# Minibinder substitutions against a GIY-YIG domain-containing protein

The target is a GIY-YIG domain-containing protein, and the sequence used here may cover just one domain of it.

Target sequence: MTETKQNYAYILQCADGTLYAGWTVNMRQRLRAHNAGTASKYTRARLPVALVYCQRFETKQQAMRRECEIKKMTRAEKLALIRRFAVQ

The site centers on a target strand running from A50 to R56, together with Y8 on another strand. It also takes in a helix bearing M27, R28, L31, R32 and N35, the loop residues P48 and V49, and the end of the chain from I82 to Q88.

Starting minibinder, 91 residues: QPAKYFIEPKRSPEQKEAMGGKSDYIIMLEDSSPEKLRKKALKLKRRLEEALPDKEMMFLRNENLLIINIKGASDEEIEKVKKIVEEIASQ

Co-folded model of the target and the binder:
Amino acid sequence: MTETKQNYAYILQCADGTLYAGWTVNMRQRLRAHNAGTASKYTRARLPVALVYCQRFETKQQAMRRECEIKKMTRAEKLALIRRFAVQ
Amino acid sequence: QPAKYFIEPKRSPEQKEAMGGKSDYIIMLEDSSPEKLRKKALKLKRRLEEALPDKEMMFLRNENLLIINIKGASDEEIEKVKKIVEEIASQ
Repeated sequence: MTETKQNYAYILQCADGTLYAGWTVNMRQRLRAHNAGTASKYTRARLPVALVYCQRFETKQQAMRRECEIKKMTRAEKLALIRRFAVQ
Repeated sequence: QPAKYFIEPKRSPEQKEAMGGKSDYIIMLEDSSPEKLRKKALKLKRRLEEALPDKEMMFLRNENLLIINIKGASDEEIEKVKKIVEEIASQ
């Protein structure tokens, strides 16, 4: 099976309930790094993390722009975004 | 065509042993067809809730991605999950 590179913007919920936004070209590797404590000082202090939002993009620039947009959101706006993503 | 997926534990083997052999898991499943993803998501939710009725799980989806967070799964429980996900992803 040929590996397909994709671009993602994502939100993690940390163990203390805070939200972390990021982007990556490899979601599995990025999650592994976060939970191993090697991706960010912020999430390392607040493990484990859960993936609560993810959006795929055709280009890196699109994913980076989406990350920037999410980082400008208030906590209430991020939670509303996550709620629309949820399947209950 | 099979959906691509991964299942990633949140804890190292050492941390898992310390927690009585349980870990949290993240599953991400992708499909290029939003309709195929929707059908798989419904099947996965039903099958996993039937297989692990008391387990805390969170299901999240958009048109191309399904994410499942599973809290506190034993080795036996995650092996059930892996088989179900593989079966449905192959559809």

The binder meets this site mainly through its four strands. Each step makes one or two substitutions in the template, meaning the best design so far, and is judged against it. All structures and outcomes here come from computer prediction, not from laboratory measurement.

## Step 1: I67Q

Binder I67, on strand 4, rests against target L51, C54 and F85. Introducing I67Q is predicted to lower binding sharply, so the starting design remains the template.

The variant cannot be placed reliably on the target, which leaves its contacts unknown. A likely cause is the cost of burying a polar amide among nonpolar side chains.

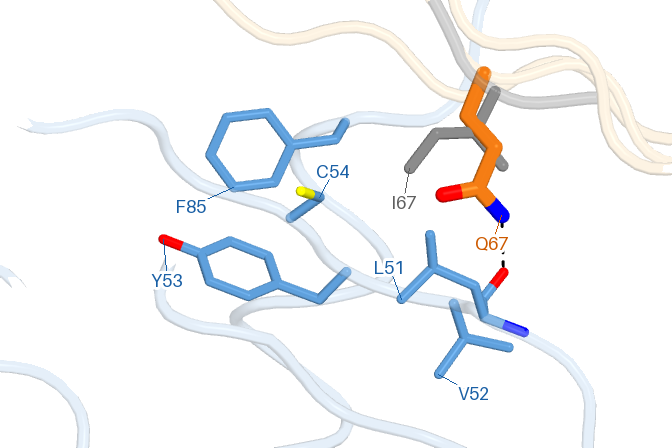
I67Q beside target L51, C54 and F85, with the old side chain in gray, the new one in orange and target residues in blue. These views use one predicted model apiece and draw its polar contacts as dashes; the description keeps to bonds found in a majority of the models.

## Step 2: N62G and L65A

Both substitutions shorten side chains. Binder N62, on strand 3, hydrogen-bonds to the backbone of target C54 and touches F85, while binder L65, on strand 4, lies against target Y8, C54 and Q55. The pair's predicted effect on binding is roughly null, and the template stays.

G62 only grazes its former partners and A65 has no stable contact, but binder M28 now reaches target C54. That may offset some of the loss, though the contacts do not fully explain the tolerance.

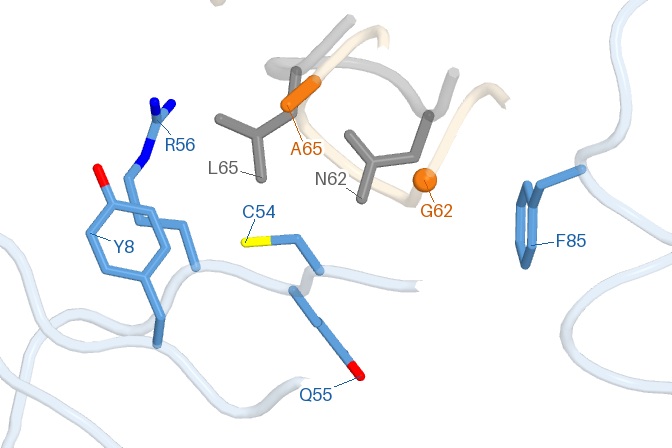
N62G and L65A with target Y8, C54, Q55, R56 and F85.

## Step 3: K10N and R61L

Binder K10, in a loop, touches target N35, P48 and V49 and hydrogen-bonds to the V49 backbone. Binder R61, on strand 3, shares a backbone hydrogen bond with target F85 and leans on V87. Under K10N and R61L, the interface is expected to become stronger, and both enter the template.

N10 keeps contact with target N35 and P48, and L61 keeps only the backbone bond, so new contacts do not explain the gain. Removing two flexible, positive side chains may help against a target rich in basic residues, but neither substitution can be credited alone.

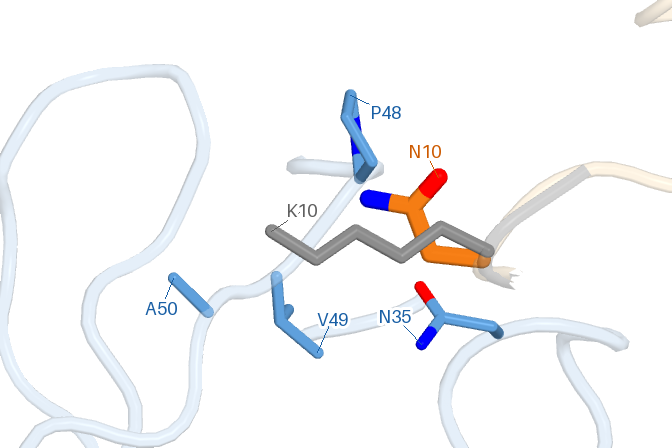
K10N with target N35, P48, V49 and A50.

## Step 4: D31R

Binder D31, on strand 2, only brushes target R56. Introducing D31R is predicted to leave binding essentially intact, and it is not carried forward.

R31 is equally peripheral. Elsewhere, binder M28 gains contact with target C54, and binder L60 loses target F85. Position 31 probably lies too far out for a charge reversal to matter.

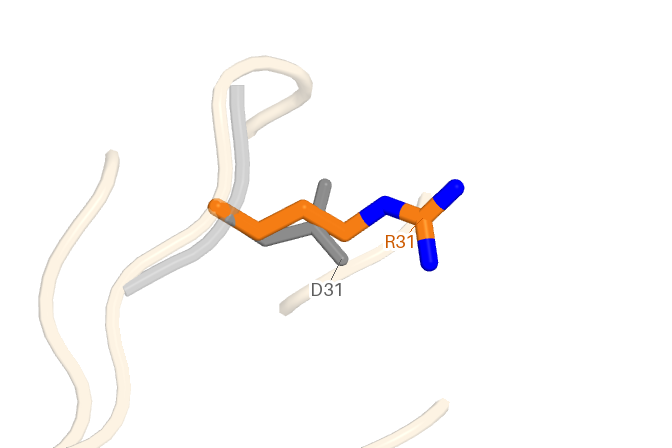
D31R, with no target residue near enough to be drawn.

## Step 5: I7Y and N69W

Binder I7, on strand 1, makes marginal contact with target R28 in this template, and binder N69, on strand 4, hydrogen-bonds to the backbone of target L51. The computed effect of making both aromatic is strongly unfavorable to binding, and the template is unchanged.

No dependable model of the complex emerges. Tryptophan may disrupt the bond to the target strand, or either ring may crowd the interface; this step cannot separate the two substitutions.

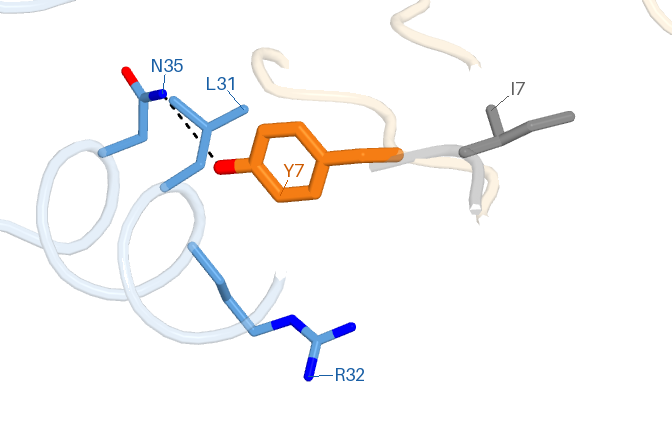
I7Y with target L31, R32 and N35.

## Step 6: L65I

Binder L65 sits against target Y8, C54 and Q55. Under L65I, the modelled interface becomes stronger, and this variant becomes the template.

I65 holds the same partners and adds target R56, while binder M28 gains target C54. Isoleucine branches next to the backbone, which generally suits a strand, and its shape probably fits this patch better without adding volume.

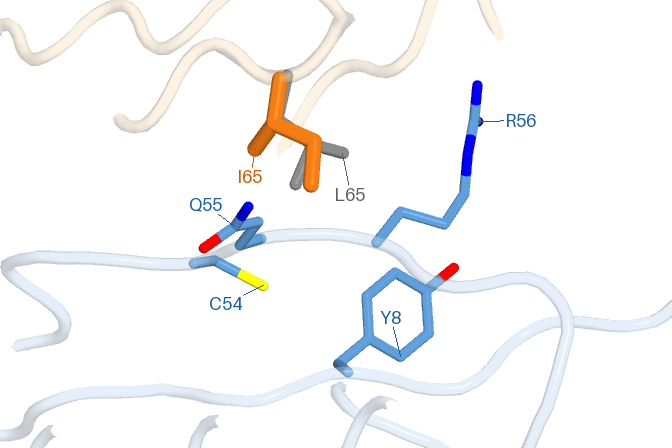
L65I with target Y8, C54, Q55 and R56.

## Step 7: I7V and I67L

Binder I7 skims target R28, and binder I67 now rests on target L51, Y53 and C54. Introducing I7V and I67L is expected to leave binding about where it is, so the template keeps both isoleucines.

V7 hydrogen-bonds through its backbone to target R28, and L67 adds target V52. Binder N62 gains a hydrogen bond to target Y53, while binder F6 loses target L31. Both substitutions preserve aliphatic character, which plausibly lets contacts shift at little net cost.

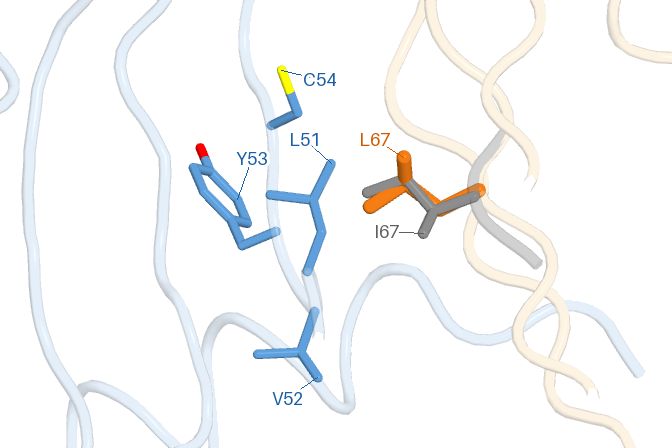
I67L with target L51, V52, Y53 and C54.

## Step 8: N69Y

Tyrosine replaces binder N69, whose amide bonds to the backbone of target L51. The predicted effect on binding is very unfavorable, and N69 stays.

Y69 lies against target A50 but gives up the hydrogen bond. Binder N10 trades its contact with target P48 for hydrogen bonds to N35 and the V49 backbone, and binder F6 loses target L31. In line with step 5, the target backbone here seems to need a small polar partner.

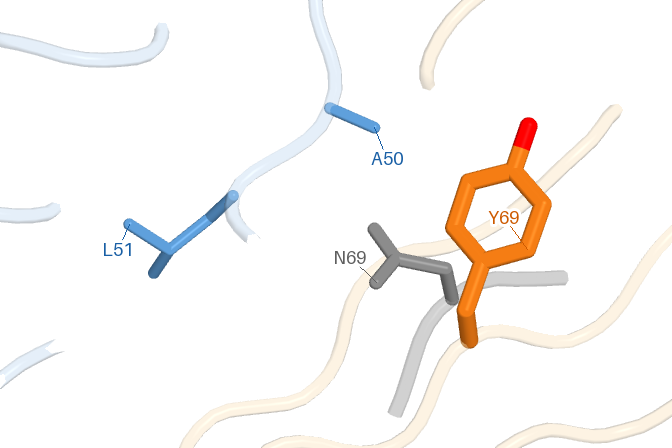
N69Y with target A50 and L51.

## Step 9: I26S and I67F

Binder I26, on strand 2, touches target L31, A50 and L51, and binder I67 touches target L51, Y53 and C54. Under I26S and I67F, the interface is predicted to become weaker, and neither is kept.

S26 scarcely reaches the target, whereas F67 retains its predecessor's partners. Binder F6, N10 and M28 lose target L31, P48 and C54, respectively. Serine may leave a gap, or phenylalanine may push the surfaces apart, and either could account for the decline.

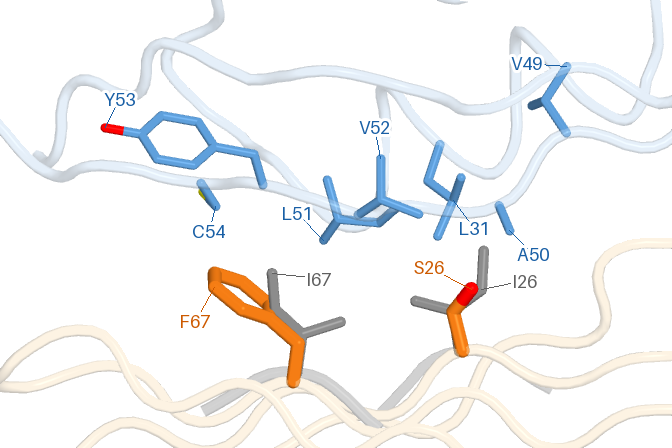
I26S and I67F with target L31, A50, L51, Y53 and C54.

## Step 10: F6L and N10H

Binder F6, on strand 1, covers M27, R28 and L31 of the target helix, and binder N10 touches target P48. Introducing F6L and N10H is predicted to lower binding greatly, so the template stands.

L6 reaches target M27 and R28 but not L31, H10 contacts target N35 instead of P48, and binder N69 picks up target A50. Losing the broad aromatic face against the helix is a plausible cause, although histidine may contribute.

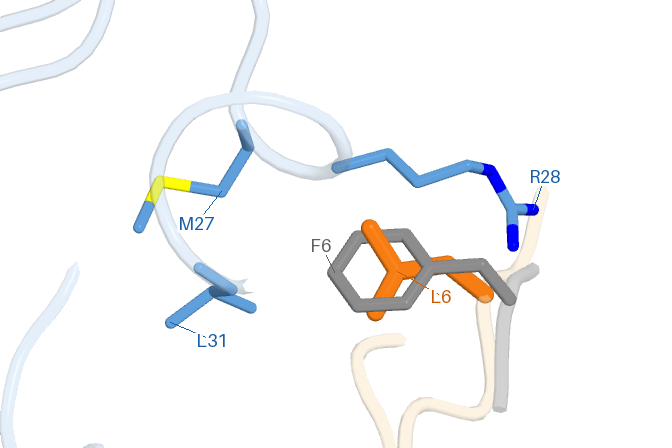
F6L with target M27, R28 and L31.

## Step 11: E30W

Binder E30, on strand 2, lies against target Y8, hydrogen-bonds to it and forms a salt bridge with target R56. The computed effect of E30W on binding is unfavorable, and glutamate is retained.

W30 makes only glancing contact with target Q6 and R56. The loss probably reflects removal of a carboxylate that complements both a hydroxyl and a positive charge, with little packing gained in return.

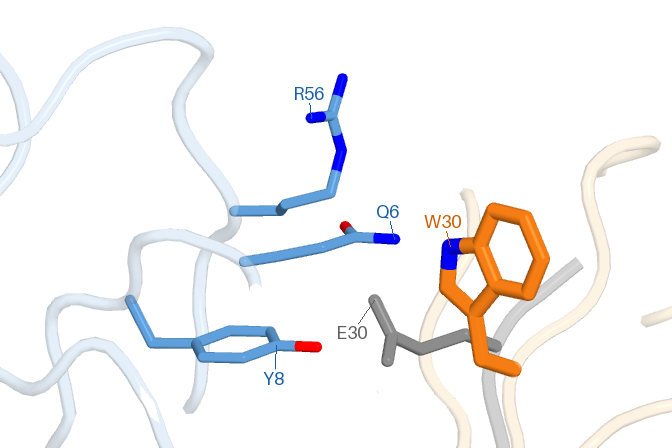
E30W with target Q6, Y8 and R56.

## Step 12: F6D

Aspartate replaces the ring of binder F6, which spans target M27, R28 and L31. Under F6D, the modelled interface becomes much weaker, and the template keeps F6.

D6 touches only target R28. Binder M28 loses target Y8 and C54, while binder N69 gains target A50. Despite the nearby arginines, this spot appears to need broad nonpolar coverage more than a negative charge.

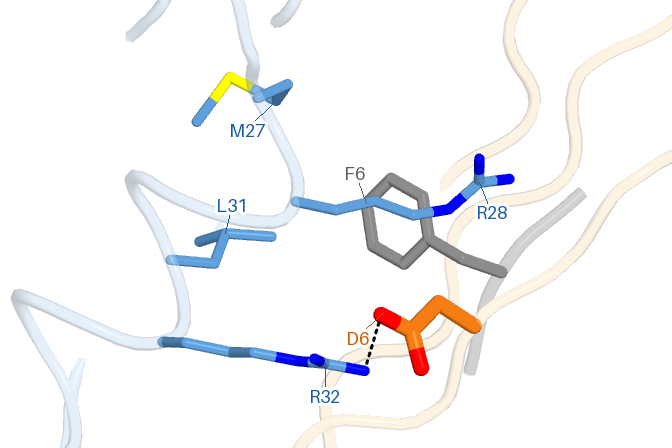
F6D with target M27, R28, L31 and R32.

## Step 13: I65W

Binder I65 contacts target Y8, C54, Q55 and R56. Introducing I65W is expected to lower binding steeply, and it is not adopted.

W65 keeps only target C54 and Q55, and binder E30 no longer rests on target Y8. Contacts also shift at binder P9, N10 and R11, which now engage target N35, V49 and P48, respectively. The indole is probably too bulky to share the space around target Y8.

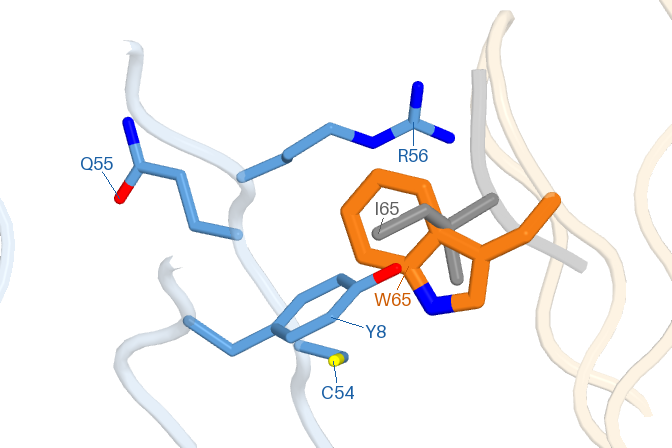
I65W with target Y8, C54, Q55 and R56.

## Step 14: N62W

Binder N62 bonds to the backbone of target C54 and touches F85. For N62W, the predicted effect on binding is strongly unfavorable, leaving the template as it is.

W62 contacts target Y53, Q55 and F85 but lacks the hydrogen bond, while binder N10 gains one to the target V49 backbone. Glycine also lacks the C54 bond and is tolerated in step 2, so excess bulk is the likelier cause.

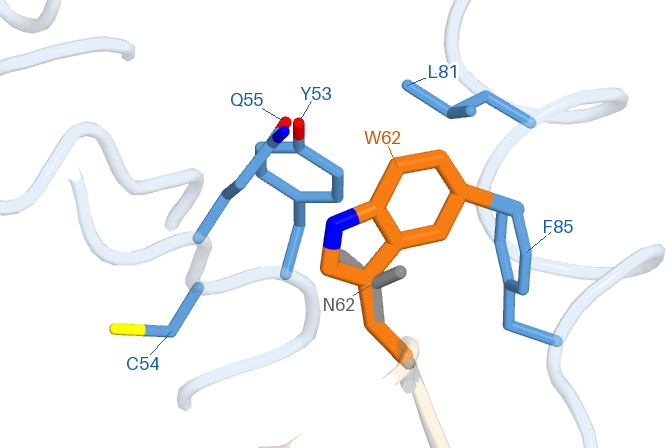
N62W with target Y53, C54, Q55, L81 and F85.

## Step 15: I65F

Phenylalanine takes the place of binder I65 against target Y8, C54, Q55 and R56. Under I65F, the interface is predicted to become far weaker, and I65 stays.

F65 keeps all of those partners, but binder E30 loses its packing against target Y8, and binder I67 loses target Y53. Further away, contacts shift at binder N10, R11 and N69. As with tryptophan, the ring seems to displace its neighbors, so unchanged partners need not mean an equally good fit.

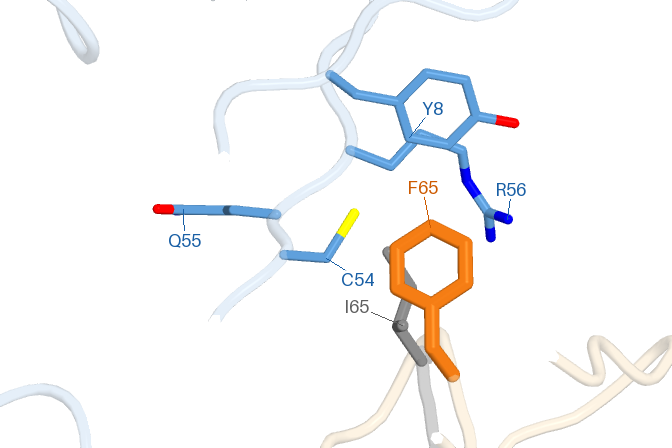
I65F with target Y8, C54, Q55 and R56.

## Step 16: I26T

Binder I26 lies against target L31, A50 and L51. Introducing I26T is predicted to raise binding, and it joins the template.

T26 keeps target L31 and L51. Binder N10 exchanges its contact with target P48 for hydrogen bonds to N35 and the V49 backbone, and binder F6 loses target L31. The same shifts accompany N69Y, so they cannot explain the gain alone. Threonine may ease the fit while preserving a branched shape that serine lacks.

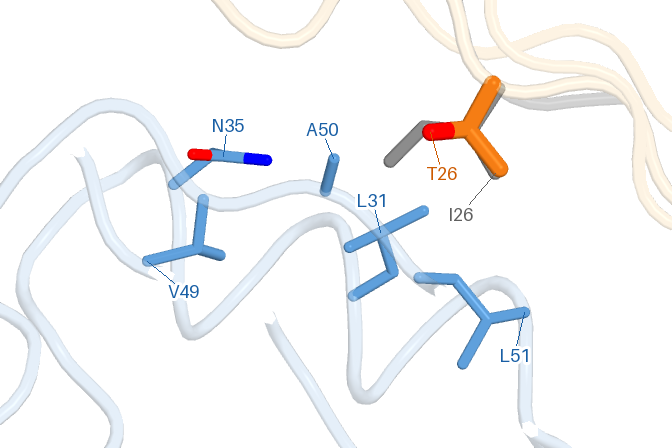
I26T with target L31, N35, V49, A50 and L51.

## The design with K10N, I26T, R61L and L65I

The best design overall carries these four substitutions. Its predicted binding is far better than that of the starting design, and its interface is modelled with confidence.

Final sequence: QPAKYFIEPNRSPEQKEAMGGKSDYTIMLEDSSPEKLRKKALKLKRRLEEALPDKEMMFLLNENILIINIKGASDEEIEKVKKIVEEIASQ

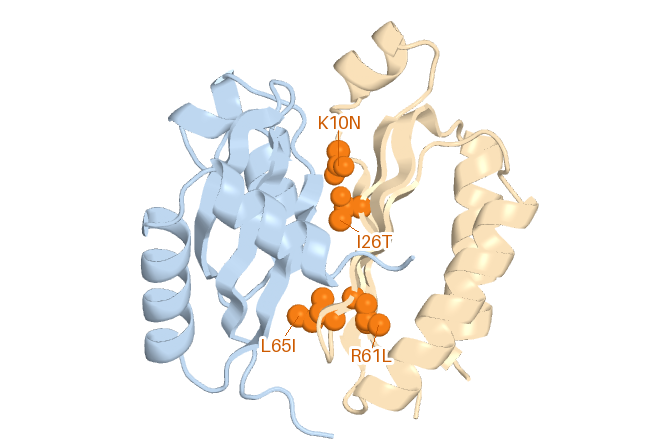
The whole final complex, with the target in pale blue, the binder in pale orange and side chains that differ from the start as orange spheres.

## What this target wants from a binder

Along the target strand, the predictions favor compact, branched binder side chains: threonine at 26, isoleucine at 65, and isoleucine or apparently leucine at 67. They also favor asparagine at 69 to bond with the target backbone, and a small residue such as asparagine at 62.

On either side, they favor binder F6 against the target helix and binder E30 beside target Y8 and R56. Binder N10 and L61 are favored as a pair. The final model also has salt bridges from binder E8 to target R28 and R32, and backbone bonds from binder F59 and L61 to target V87 and F85, though no step tests these interactions directly.

The predictions argue against aspartate at 6, glutamine at 67, tryptophan at 30 or 62, and aromatic rings at 65 or 69. Every step that adds an aromatic ring lowers predicted binding, which suggests that this site rewards close fit and matched polar groups over extra bulk.